Client: My target is a response regulator receiver domain-containing protein from Mucilaginibacter, and my binder is an 84-residue minibinder.

Target sequence: MHETIVIQETDADVMRALTVALELENFIICPIENCKSDYIDLIDQARPHLVMLDYRLSGDNCIDMCRAIKSRFPYLPVIAMSCNSNIHEHFDKAGFDAYIRKPFDLDLLYLIVHKYINKSEKE

Starting binder: NPALLKAMAMQNPTVKKQYKIYLRKLNKLGIKFVDTKSKKRKKEIVKQIEDLAKEAEEDFRKNPLALEIYLIIKAHYESYKAMQ

Modelled complex:
Amino acid sequence: MHETIVIQETDADVMRALTVALELENFIICPIENCKSDYIDLIDQARPHLVMLDYRLSGDNCIDMCRAIKSRFPYLPVIAMSCNSNIHEHFDKAGFDAYIRKPFDLDLLYLIVHKYINKSEKE
Amino acid sequence: NPALLKAMAMQNPTVKKQYKIYLRKLNKLGIKFVDTKSKKRKKEIVKQIEDLAKEAEEDFRKNPLALEIYLIIKAHYESYKAMQ
């Protein structure tokens, strides 16, 4: 069985790189290209083990998406992806379980993804 | 067809392992390139990426399923070389 990760990322090159890196770890990747209302339905249908959202400070709905996901799927881990140097100060208050800084260190990416997928499998 | 070759490579344990090794090496070099401010150091890193591309080219010659690995590394080399 291969765990499924839902990823919201607007940069096509970043999305492609993430997809290849995580597929090499035997994950199934389900992309979200925008924050239209169908992302809750997509998550409900895909039944992912982890969600990764591109965190943006200037008018992005990332925090609203995280809140909506947690409201409907309270045990689903949601990880913020950000190039913001102070994301470590804000991710927790925004409702994210963890964060990953851009540009991604693949060793760190794998460590965090495996950690939170393992947590979601525990009762 | 690059998508077909990628799918075949993911089914081959040897090629998949090579894929992981090359991607990890390329990722570490890319982070060093972004983090360093010295133009001399950046040129040294681009040289290391060039050497990685030569390795990947040799692996592709031995096993055509390694084509996607080579293409990814070559594209990154050209991108970083252009940034100097």

Where do they meet?

Consultant: The site spans the target's helix around V20 and L24 and its neighbouring stretch from P103 to D107. All structures and outcomes here are computed, not measured, with effects drawn from comparing predicted interfaces. Each step makes substitutions in the parent sequence, the best binder so far, and is discarded unless it improves on it.

Client: Suppose the parent sequence acquires K28->H + E68->K. K28 forms salt bridges with target D105 and D107, while E68 grazes target R16. Which way does predicted binding move?

Consultant: Sharply downward, the prediction says, with no reliable placement. Both changes plausibly hurt: histidine is mostly uncharged, and lysine would repel the target's arginine.

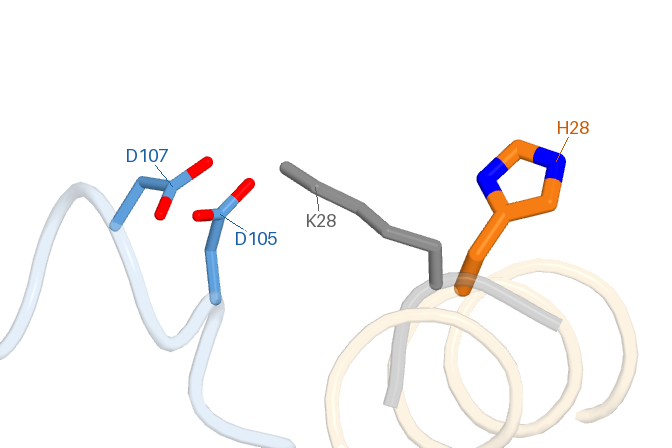
K28->H beside target D105 and D107, with the old side chain gray, the new one orange and target residues blue. In every panel, a dashed line is a polar contact in that particular model; the discussion ignores those that don't recur across predictions.

Client: Would L71->E + K74->D + S79->T strengthen the modelled grip? None of these positions steadily contacts the target.

Consultant: No, predicted binding stays roughly level. E71 pairs with target R16 and T79 brushes target D13 and V14, but binder K6 loses its salt bridge to target E23. Gains and losses may cancel.

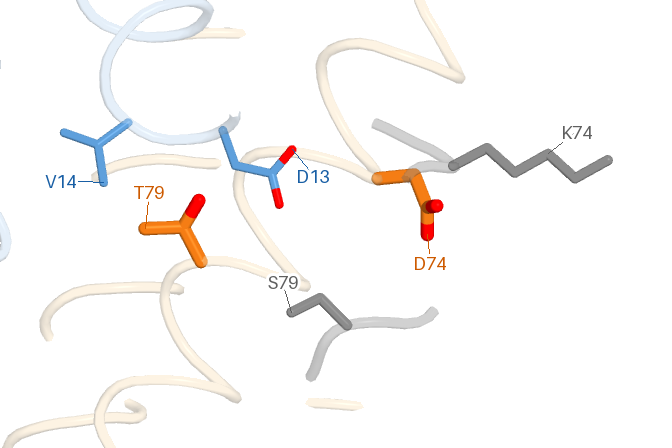
S79->T and K74->D with target D13 and V14, the old binder laid onto the new pose.

Client: Characterise K20->D + N27->Y. K20 lies against target L24, hydrogen-bonds to its backbone and pairs with target E25. N27 hydrogen-bonds to the backbone of target F104 and L106.

Consultant: Very unfavourable in the model, which finds no trustworthy arrangement. Aspartate would repel target E25, and tyrosine may be too bulky so near the target's backbone.

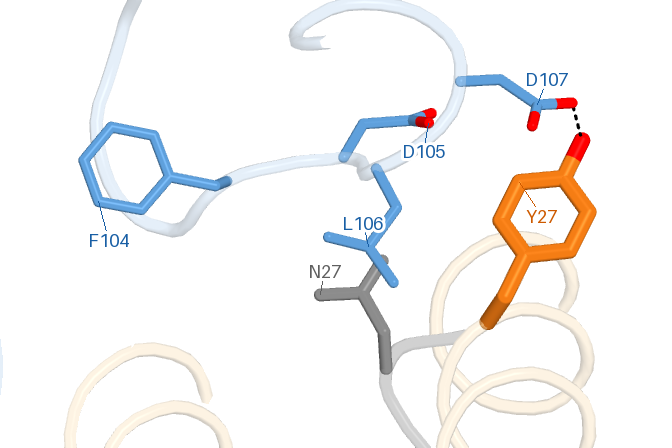
N27->Y beside target F104, D105, L106 and D107.

Client: My colleague thinks predicted binding is poorer with L23->W + N27->I than with the parent sequence. L23 lightly touches target V20, L24 and L106, and N27 makes those backbone hydrogen bonds. Is that true?

Consultant: Yes, predicted binding is weaker and the placement uncertain. Isoleucine's side chain cannot hydrogen-bond, and either substitution could crowd the interface.

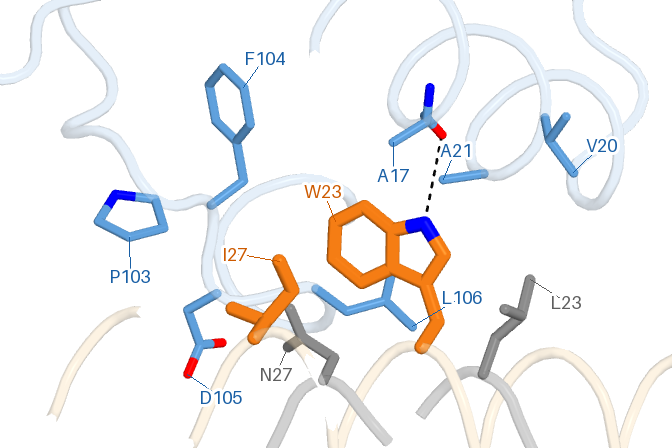
L23->W and N27->I near target V20, A21, F104 and L106.

Client: How does P2->S + R24->K + S79->T affect the computed favourability of binding? Only R24 has a steady contact, a salt bridge with target D107.

Consultant: The computed favourability goes down, and no dependable pose emerges. Lysine keeps the charge, so arginine's reach and broad hydrogen-bonding tip may matter, though the substitution is not isolated.

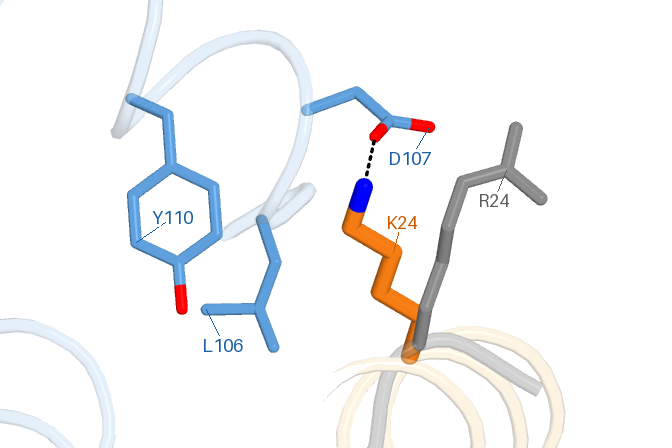
R24->K near target L106, D107 and Y110.

Client: Does M10->L + L23->E undermine the parent sequence? M10 rests against target E23 and L24, and L23 skims target V20, L24 and L106.

Consultant: Yes, severely, according to the prediction, which cannot settle on a pose. Placing glutamate's charge among hydrophobic side chains is the likelier cost.

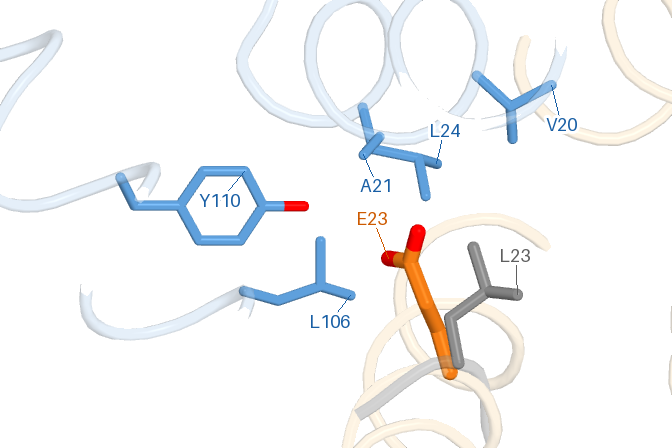
L23->E near target V20, A21, L24 and L106, the variant laid onto the earlier design's pose.

Client: Where would predicted binding move with Y19->E + K28->I? Y19 covers target V20 and L24, and K28 pairs with target D105 and D107.

Consultant: Far downward, most likely, with no credible modelled complex. Presumably charge is unwelcome over the hydrophobic patch and missed beside the aspartates.

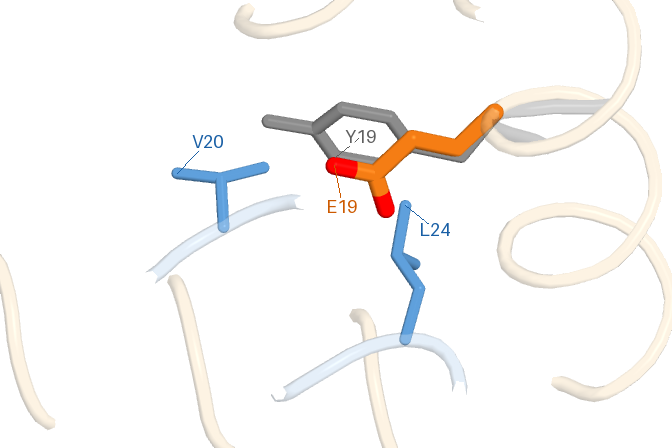
Y19->E beside target V20 and L24, the variant laid onto the earlier design's pose.

Client: Would M10->Q + K20->M + E68->W be expected to tighten the grip? M10 and K20 both meet target L24, K20 also pairs with target E25, and E68 grazes target R16.

Consultant: No, the predicted grip weakens greatly, leaving the pose in doubt. Position 10 turns polar and two charges vanish, any of which could be responsible.

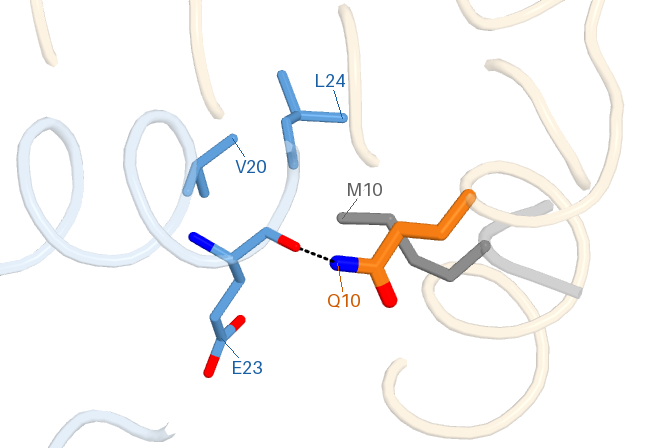
M10->Q near target V20, E23 and L24.

Client: What is the effect of L23->I + E68->D? L23 only skims the target's hydrophobic patch, and E68 its R16.

Consultant: Neutral: predicted binding is about the same. The binder shifts, with I23 brushing target L24 and L106 and D68 meeting target V20. Helix 4 gains contacts while K6 loses its salt bridge. Preserving side-chain character probably explains the tolerance.

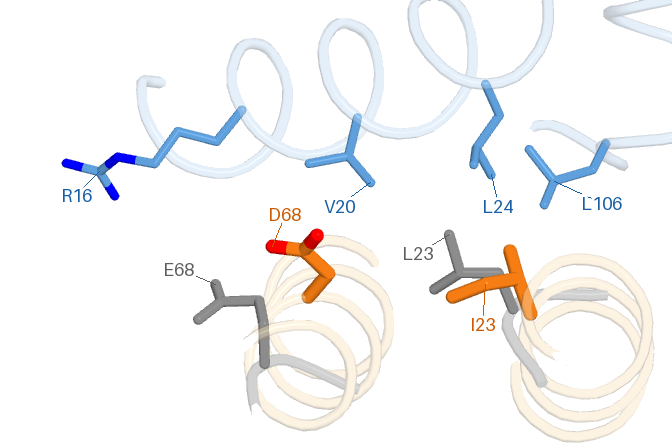
L23->I and E68->D with target R16, V20, L24 and L106.

Client: My colleague expects poorer binding from K20->P + R24->E, where the old residues pair with target E25 and D107 respectively. Do you agree?

Consultant: Yes, it is predicted to be much poorer, without a convincing placement. Proline probably distorts helix 2, and glutamate would repel target D107.

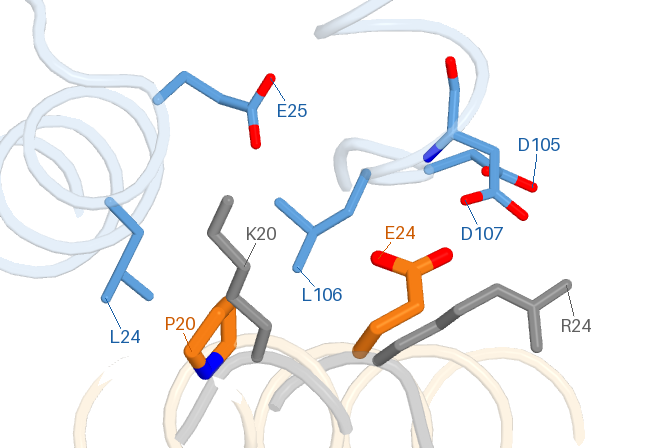
K20->P and R24->E near target L24, E25 and D107, the variant laid onto the earlier design's pose.

Client: How does computed favourability respond to Y19->M + N27->G + L71->E? Y19 covers target V20 and L24, N27 hydrogen-bonds to the target's backbone, and L71 has no steady partner.

Consultant: It rises greatly in the prediction, and this becomes the parent sequence. M19 keeps target L24, G27 grazes target F104, and E71 pairs with target R16. Binder K20 gains target L106 and Y110, and R24 also reaches L106. Smaller side chains may let helix 2 settle closer. L71->E appeared earlier without a net gain, but no substitution here is isolated.

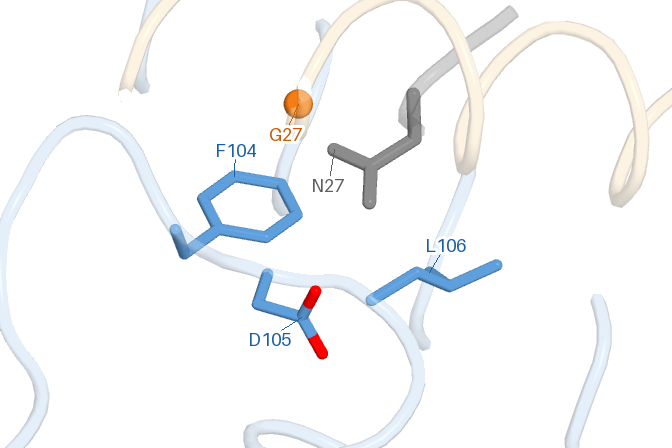
N27->G beside target F104, D105 and L106.

Client: Does L23->M + E71->R undermine this parent sequence? L23 now nestles against target A21 and L106, and E71 pairs with target R16.

Consultant: Yes, modelled binding declines. M23 trades target A21 for A17, and R71 has no steady contact. Replacing attraction to target R16 with repulsion is a likely cause.

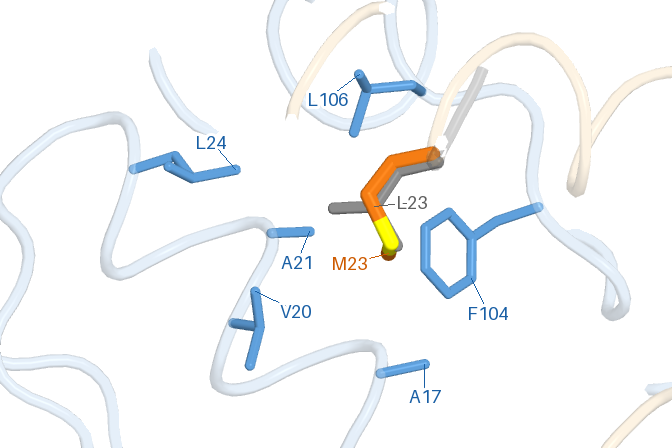
L23->M among target A17, A21 and L106.

Client: Imagine adding K28->H + G30->W + E68->Q. K28 pairs with target D105, G30 grazes target P103, and E68 now bridges to target R16 and lies against target V20. Which direction?

Consultant: Steeply downward, the prediction indicates. W30 reaches target V14 and P103, but H28 manages only a hydrogen bond to target D105, and Q68 merely brushes target V20. Binder D35 also loses its salt bridge to target R101. The added packing apparently cannot repay the lost charge pairs.

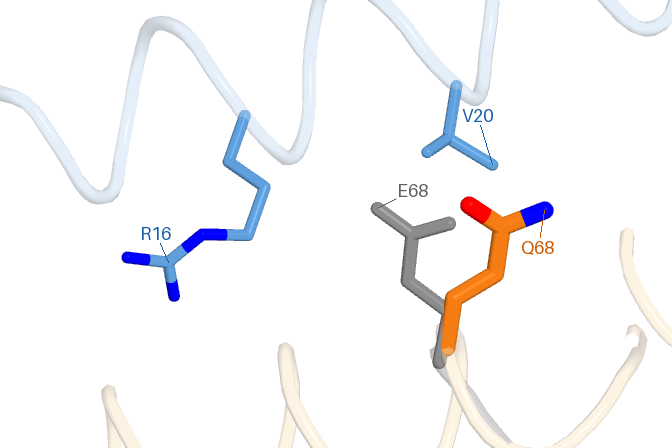
E68->Q near target R16 and V20.

Client: Would R24->Q + E68->K strengthen the modelled hold? They currently form salt bridges with target D107 and R16 respectively.

Consultant: No, the computed hold is far weaker. Q24 hydrogen-bonds to target D107, K68 loses steady contact, and the binder shifts, breaking the K6 salt bridge too. Charge complementarity again seems important.

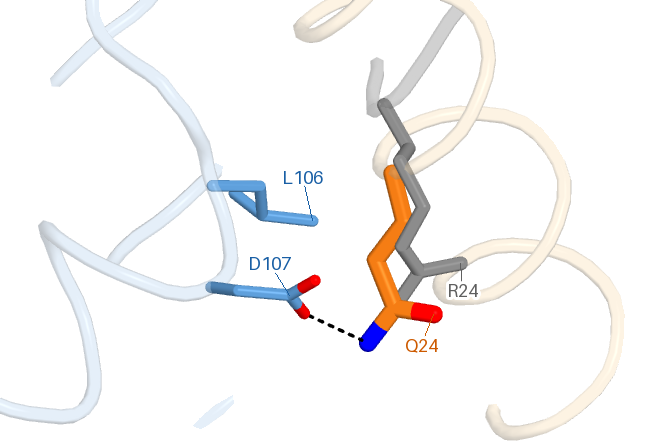
R24->Q beside target L106 and D107.

Client: How would you characterise L23->F + I72->L? L23 meets target A21 and L106, while I72 sits against target R16, A17 and V20.

Consultant: Unfavourable: predicted binding suffers. F23 adds target A17, V20 and F104, yet L72 only grazes target R16, and E68 loses its salt bridge. The ring may wedge helix 4 aside, or leucine may fit less well than isoleucine.

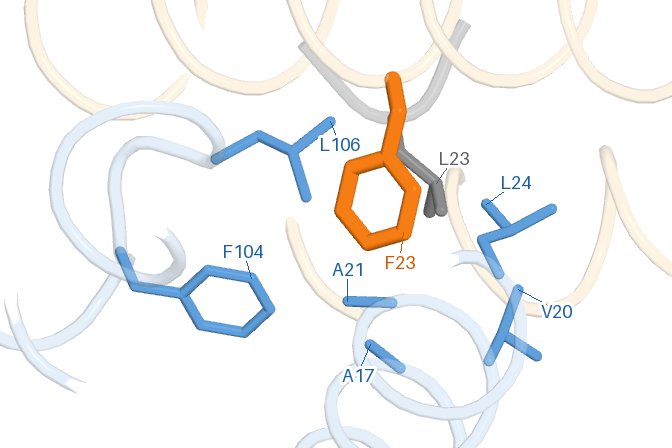
L23->F among target A17, V20, A21, F104 and L106.

Client: My colleague thinks K32->E + H76->F lowers predicted binding. K32 has no steady target contact, and H76 rests on target D13. Is that so?

Consultant: No, it is predicted to bind more strongly, and both substitutions are kept. F76 spreads across target D13, V14 and A17, and binder M10 gains target V20. E32 still lacks a steady partner, so the more hydrophobic ring is the likelier contributor, though it is not tested alone.

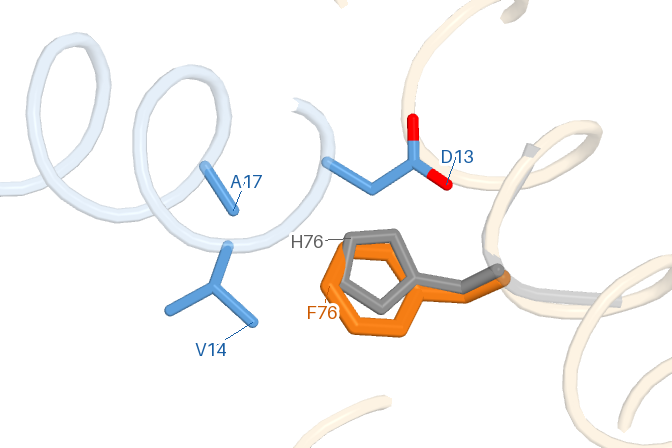
H76->F beside target D13, V14 and A17.

Client: Which design is best overall?

Consultant: That one, carrying Y19->M + N27->G + K32->E + L71->E + H76->F. Its interface is confidently modelled, and its predicted binding far exceeds the start.

Final binder: NPALLKAMAMQNPTVKKQMKIYLRKLGKLGIEFVDTKSKKRKKEIVKQIEDLAKEAEEDFRKNPLALEIYEIIKAFYESYKAMQ

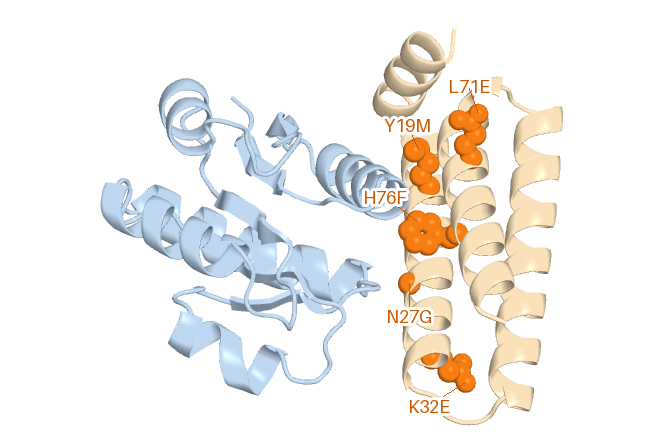
The whole final complex, with the target pale blue, the binder pale orange and side chains that differ from the start as orange spheres.

Client: What does this target want from a binder?

Consultant: The predictions favour a hydrophobic centre ringed by matched charges, though every step changes several residues, so individual preferences are inferences. Binder M10, M19 and L23 cover target V20, A21, L24 and L106, while I72 and F76 extend that cover toward target A17 and V14. Position 23 seems to suit a medium aliphatic side chain, and position 27 a very small one.

Around the rim, positive binder residues K6, K20, R24 and K28 meet target E23, E25, D107 and D105 respectively. Negative E68 and E71 face target R16, and D35 faces target R101.

The predictions argue against neutralising or reversing those charges, placing acids at 19 or 23, adding bulk at 23 or 27, and putting proline in helix 2. Extra contacts appear to help little when they come at the cost of salt bridges.